# Mutating a nanobody against the Doc toxin

The target is the bacterial Doc toxin (death on curing protein): MIVRIAAKAERDLEAIGDRIAVDNPARALGFVSELRDKCFGLADFPERFPLVPRYEAHGVRHRVHGSYLIFYRVQPEIVFHVLHGATDYADVRFAS

The starting nanobody, numbered sequentially along its chain: QVQLQESGGGLVQPGGSLRLSCAASGFTIYDYEMSWVRQAPGEGREWVSSIEEYTDITYYADSVKGRFTIARDNVKNTLYLLMDSLKSDDTAVYYCARWDDKGSKSSISWGQGTQVTVSS

Backbone model:
Amino acid sequence: MIVRIAAKAERDLEAIGDRIAVDNPARALGFVSELRDKCFGLADFPERFPLVPRYEAHGVRHRVHGSYLIFYRVQPEIVFHVLHGATDYADVRFAS
Amino acid sequence: QVQLQESGGGLVQPGGSLRLSCAASGFTIYDYEMSWVRQAPGEGREWVSSIEEYTDITYYADSVKGRFTIARDNVKNTLYLLMDSLKSDDTAVYYCARWDDKGSKSSISWGQGTQVTVSS
Repeated sequence: MIVRIAAKAERDLEAIGDRIAVDNPARALGFVSELRDKCFGLADFPERFPLVPRYEAHGVRHRVHGSYLIFYRVQPEIVFHVLHGATDYADVRFAS
Repeated sequence: QVQLQESGGGLVQPGGSLRLSCAASGFTIYDYEMSWVRQAPGEGREWVSSIEEYTDITYYADSVKGRFTIARDNVKNTLYLLMDSLKSDDTAVYYCARWDDKGSKSSISWGQGTQVTVSS
């Protein structure tokens, strides 16, 4: 299965990298690379991570990496946000 | 060299229990997402359960929730699947799987599998 990373998620990844780079530029590159690896790691058995509460009918799932959540759906398989776990995602649009 | 060796499968009656083991070598099991995946005769592989790297957070397929327990022993470098209340639908080859999400390409390392047969 091919995993797509939506434009919103690419912007999320850039913003995460920029935030970390203020204090630790080398770690920023490594951490964004880890997040991207986790996005592409959804290609096989993508249903192994749970549906997001309150968004089950939309098929929205999340995968945890560090303090961040990777939001995706399976059909078609698209990563559409990567957000800090403290973010109030009730206000986040889950459309690509 | 990464190696995964499953054991503990066998023939069991419905309602019975089994404990599967996966002895890992060549890597530290705590550092990787680990899963159990099964394949029934004539079917594709079906994800059963996972445990996250560096945490004790576990996930289960709906078909096994409440009956199966995944566990990790970091001292023995061994993954377990404790299976209770077994049903005929649980008959399959069970594989231990290690996820390696490094580089631009993710990969899965598989064990050889252990047969679980649930029949009366």

All structures and binding effects here are computed from modelled interfaces, not measured.

## Step 1: W99E

Q: The binder's W99, in CDR3, rests against target D44, F45 and R48. What does glutamate do here?

A: W99E is predicted to bind far more weakly, so the starting design remains the current lead. No reliable complex emerges. Glutamate probably gives up aromatic packing and brings a negative charge close to target D44.

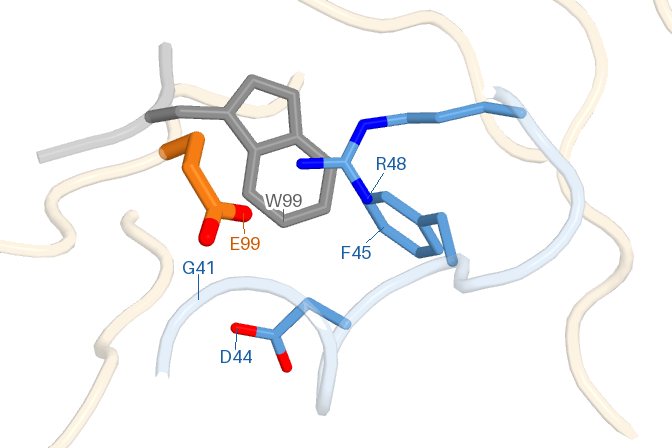
W99E beside target G41, D44, F45 and R48, with the old side chain gray, the new one orange and target residues blue. Throughout, dashed lines are the polar contacts of just the one model drawn; some don't hold up in repeat predictions, and the text doesn't count them.

## Step 2: D101Y + K102Y

Q: In the binder's CDR3, D101 touches target D37 and forms a salt bridge with R63, while K102 only grazes D37. What if both become tyrosine?

A: The pair is predicted to be neutral and is not kept. Y101 meets target D37, K38 and G41 and hydrogen-bonds to R48 and R63, while Y102 finds no lasting partner. The new contacts may simply offset the lost salt bridge.

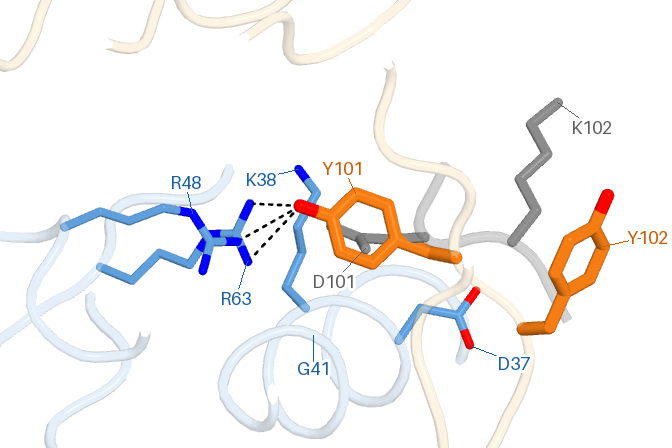
D101Y + K102Y with target D37, K38, G41, R48 and R63.

## Step 3: E33L + G103N

Q: Binder E33, in CDR1, lies against target R48 and forms salt bridges with R48 and R63. G103, in CDR3, makes a backbone hydrogen bond to target D37. How do leucine and asparagine fare?

A: They bring a large predicted loss and are dropped. The binder cannot be placed with confidence, and this step alone cannot separate the two mutations.

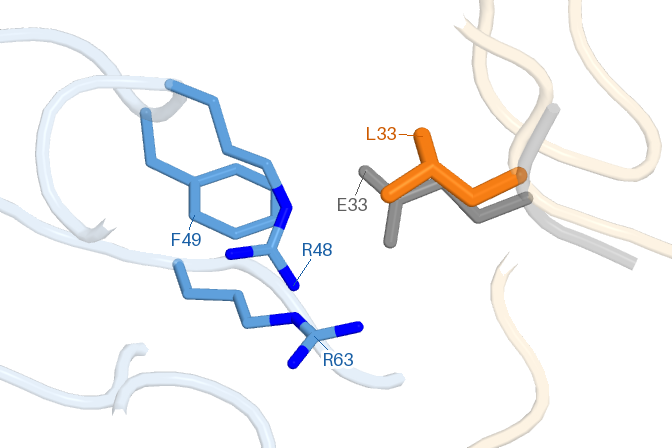
E33L with target R48, F49 and R63.

## Step 4: E33L

Q: What if only binder E33, the partner of target R48 and R63, becomes leucine?

A: This mutation is predicted to diminish binding sharply, and the current lead stands. Again the modelled complex is uncertain. E33L suffices for a large loss, probably because leucine cannot balance the arginines' positive charge.

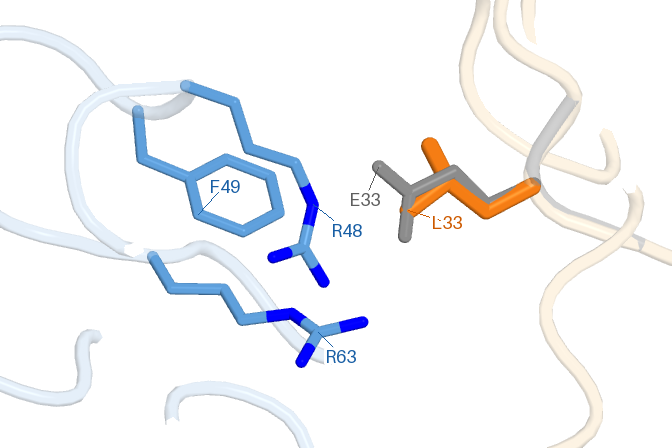
E33L laid onto the earlier design's pose, with target R48, F49 and R63.

## Step 5: E33F + Y59T

Q: Binder E33 pairs with the target arginines, and Y59, in CDR2, leans on target F49 and P50. What follows from phenylalanine and threonine?

A: The variant is expected to be a much weaker binder and is set aside. With no dependable structure, lost salt bridges and lost ring packing are both plausible causes.

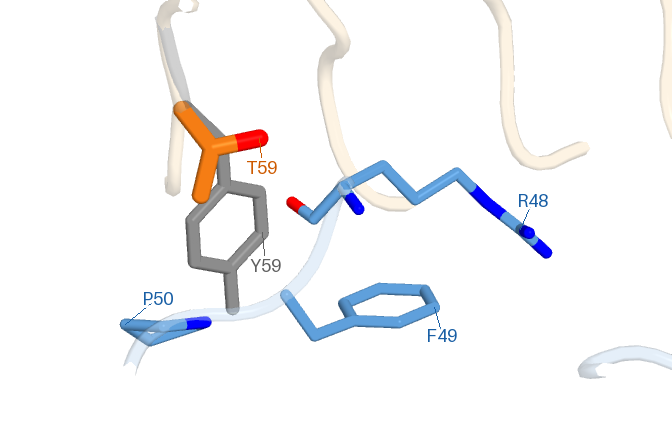
Y59T laid onto the earlier design's pose, with target R48, F49 and P50.

## Step 6: D101V

Q: Binder D101 sits against target D37 and pairs with R63. What does valine do in its place?

A: D101V is predicted to bind more tightly and becomes the current lead. V101 contacts target D37, F40 and G41, and binder S104 now reaches F40. A compact nonpolar side chain seems to suit this helix, and removing an acid beside D37 may help repay the lost salt bridge.

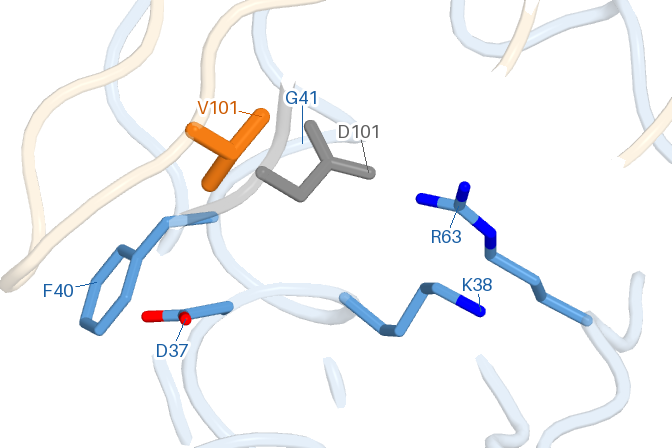
D101V with target D37, K38, F40, G41 and R63.

## Step 7: I29V

Q: Binder I29, in CDR1, has no consistent contact with the target. Does shortening it to valine matter?

A: Predicted binding is about the same, and I29 stays. Valine also makes no lasting contact, which likely explains the indifference.

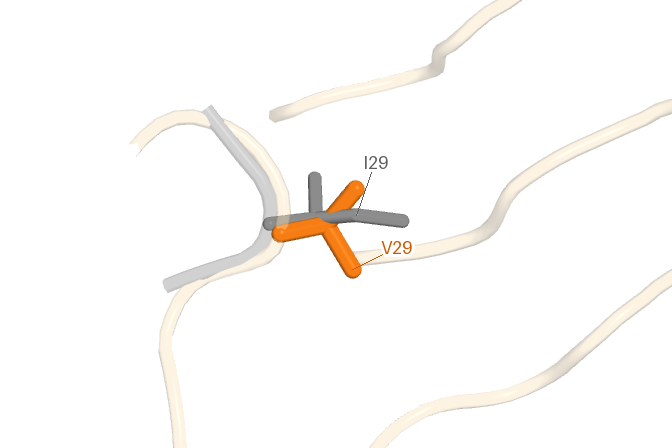
I29V, with no target residue close enough to draw.

## Step 8: S106L

Q: Binder S106, in CDR3, brushes target F40, G41 and D44. How does leucine compare?

A: S106L is predicted to boost binding and joins D101V in the current lead. L106 settles against target G41, A43 and D44. Meanwhile binder V101 leaves target G41, binder I108 leaves target F45, and binder G103 loses its hydrogen bond to target D37. In this particular design, the added packing apparently outweighs those losses.

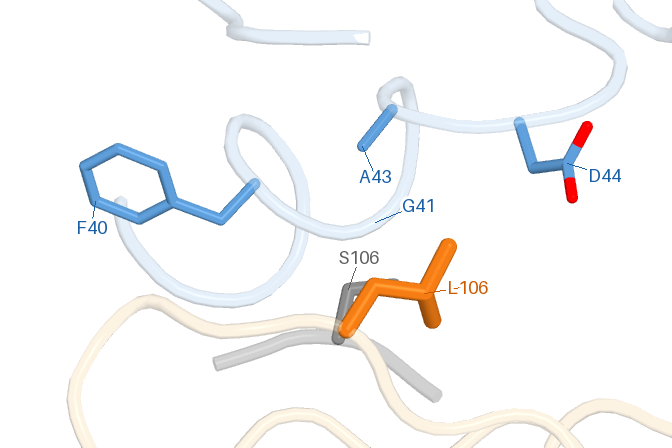
S106L with target F40, G41, A43 and D44.

## Step 9: V101H + I108Y

Q: In the binder's CDR3, V101 touches target D37 and F40, and I108 touches target D44. What happens with histidine and tyrosine?

A: Together they are predicted to be strongly deleterious, and neither is kept. No trustworthy binding mode is found. The larger rings may crowd the interface, but either could be responsible.

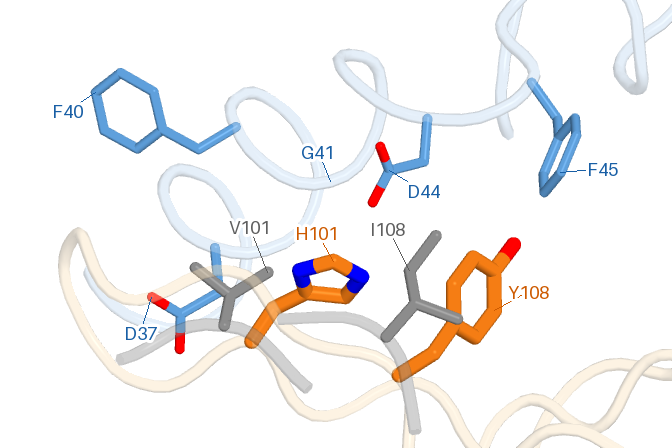
V101H + I108Y with target D37, F40, G41, D44 and F45.

## Step 10: E53D + W99F

Q: Binder E53, in CDR2, forms a salt bridge with target K38, while W99 lies against target D44, F45 and R48. What do aspartate and phenylalanine bring?

A: The result is a predicted gain, and both enter the current lead. D53 preserves the salt bridge. F99 keeps target F45 and R48 but releases D44, and binder I108 regains F45. The smaller ring may fit more comfortably, though neither mutation can be credited alone.

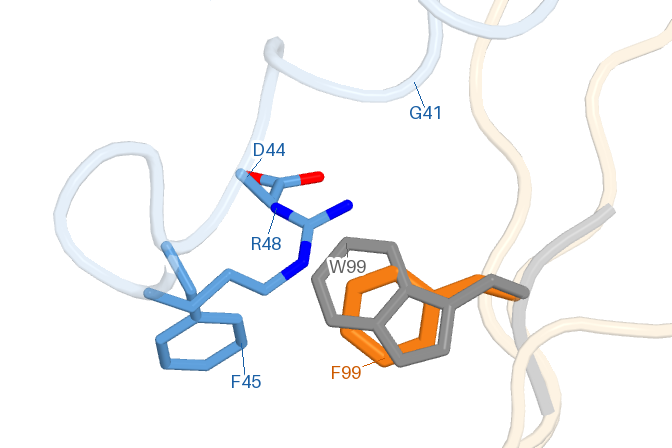
W99F with target G41, D44, F45 and R48.

## Step 11: I108R

Q: Binder I108 now rests on target D44 and F45. How does arginine fare there?

A: I108R is predicted to bind much more weakly and is discarded. R108 forms a salt bridge with D44 but loses F45. Binder F99 shifts from target R48 to D44, and binder L106 leaves target G41 and D44, although binder G103 recovers its hydrogen bond. The new charge pair probably cannot repay the disturbed packing.

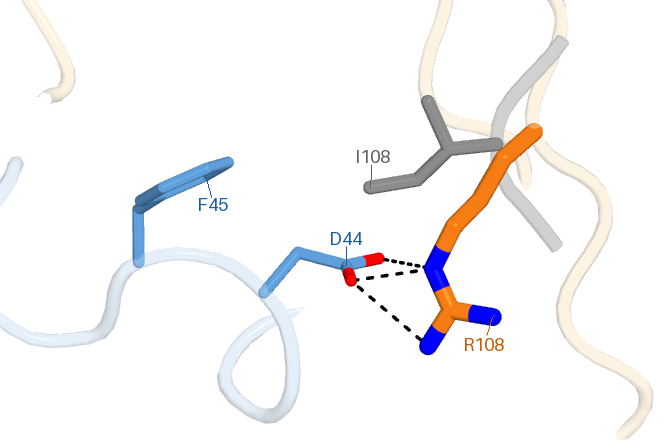
I108R with target D44 and F45.

## Step 12: V101Q + I108R

Q: Binder V101 contacts target D37 and F40, and I108 contacts target D44 and F45. What if glutamine at 101 accompanies arginine at 108?

A: The predicted loss is again large, leaving the current lead unchanged. Q101 touches target D37, F40 and G41, and R108 pairs with D44. Binder L106 loses target G41 and A43, and both position 108 and framework W110 lose target F45. Since I108R is deleterious alone, glutamine's own effect is unclear.

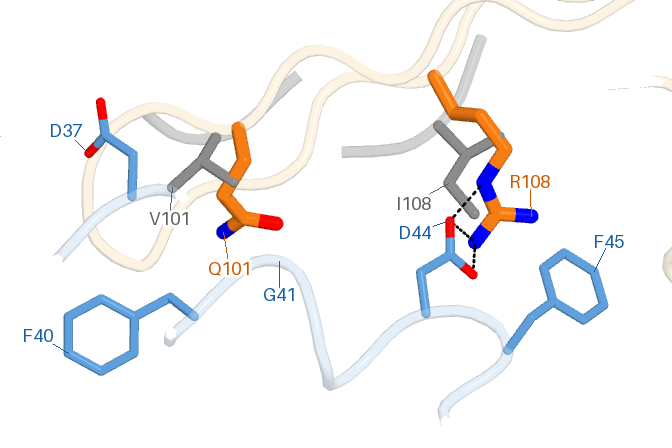
V101Q + I108R with target D37, F40, G41, D44 and F45.

## Step 13: D53Y + F99H

Q: Binder D53 pairs with target K38, and F99 presses against target F45 and R48. What do tyrosine and histidine do?

A: They are predicted to diminish binding greatly and are not carried forward. Y53 touches K38 without a salt bridge, and H99 leaves F45 and R48 to hydrogen-bond with target D44. Binder V101 and L106 also lose some packing. Either the missing charge pair or the lost F45 and R48 contacts could explain the result.

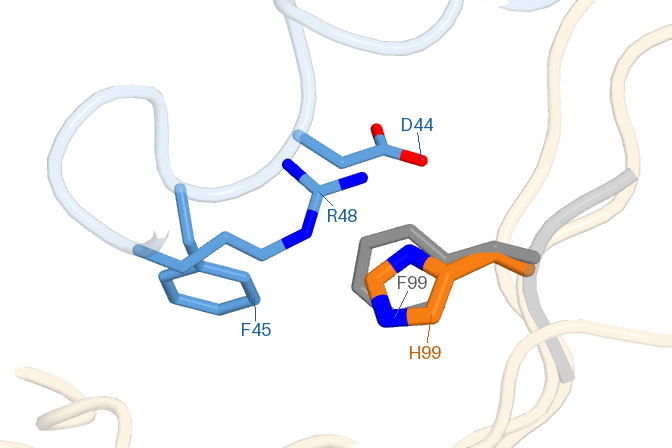
F99H with target D44, F45 and R48.

## Step 14: L106S

Q: Binder L106 covers target G41, A43 and D44. What happens when it returns to serine?

A: The reversal is predicted to be neutral, and L106 stays. S106 hydrogen-bonds to target D44, which binder F99 now also touches. These contacts may replace leucine's packing, suggesting that its earlier advantage depends on the surrounding residues.

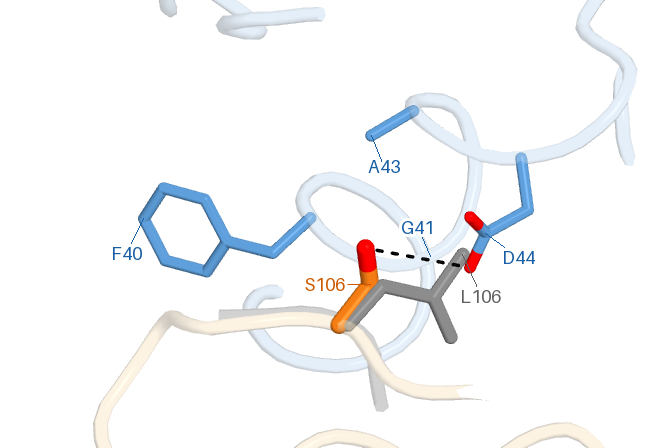
L106S with target F40, G41, A43 and D44.

## Step 15: E33V

Q: Binder E33 still forms salt bridges with target R48 and R63. What is the effect of valine?

A: E33V is expected to be a far weaker binder, so glutamate remains. No convincing complex is obtained. As with leucine, the likely cause is the missing negative charge.

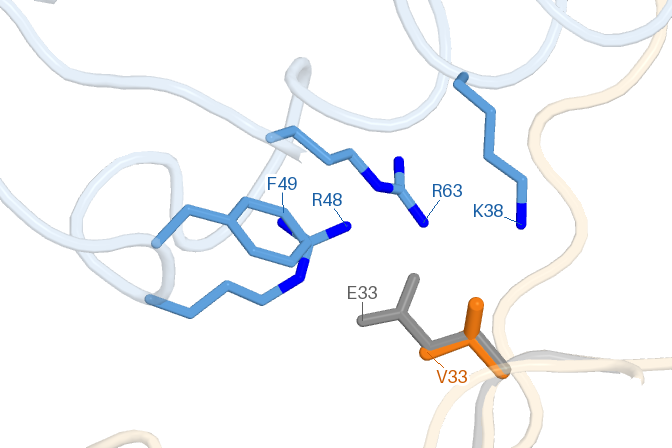
E33V laid onto the earlier design's pose, with target K38, R48, F49 and R63.

## Step 16: S104G

Q: Binder S104, in CDR3, sits against target F40. What if it becomes glycine?

A: Predicted binding hardly changes, and S104 is retained. G104 only skims F40, so serine's contact probably contributes little.

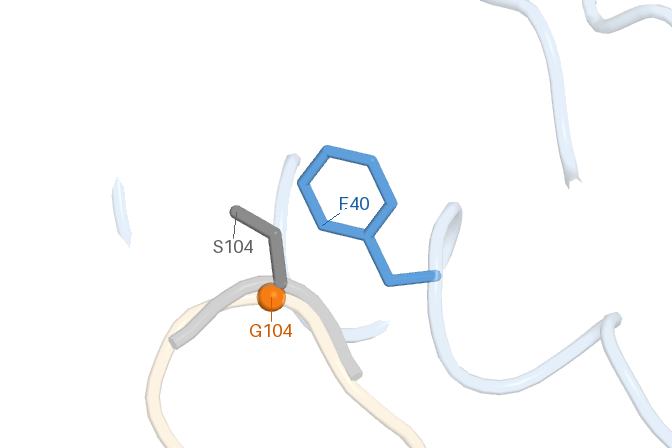
S104G with target F40.

## The final design: E53D + W99F + D101V + S106L

The best design overall is predicted to bind far more tightly than the start, with a confidently modelled interface: QVQLQESGGGLVQPGGSLRLSCAASGFTIYDYEMSWVRQAPGEGREWVSSIEDYTDITYYADSVKGRFTIARDNVKNTLYLLMDSLKSDDTAVYYCARFDVKGSKLSISWGQGTQVTVSS

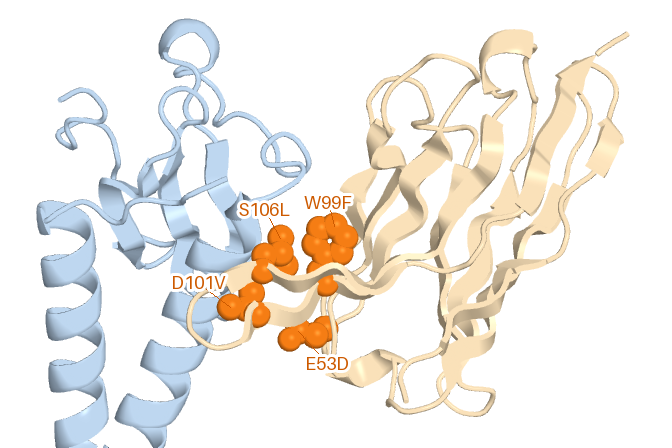
The final complex, with the target pale blue, the binder pale orange and the side chains that differ from the start as orange spheres.

## What this target wants from a binder

The predictions favor acidic side chains facing the target's basic residues. The clearest case is binder E33, opposite target R48 and R63, where every variant with a nonpolar replacement suffers a large predicted loss. Binder D53 pairs with target K38, and the untested binder E52 pairs with K38 and R63.

They also favor nonpolar packing around target F45, supplied by binder F99 and I108 and framework V37, W47 and W110. Position 99 appears to need a hydrophobic aromatic ring, and 108 does better with isoleucine than arginine. Nearby, binder Y59 covers target F49 and P50.

Against target D37 and F40, compact valine is favored over aspartate at binder position 101. Leucine at 106 helps in one setting but matches serine in another, while positions 29 and 104 tolerate the smaller residues tried.

The predictions argue against removing the charge at binder position 33, placing an acid at 99, or trading contact with target F45 for a polar bond to D44.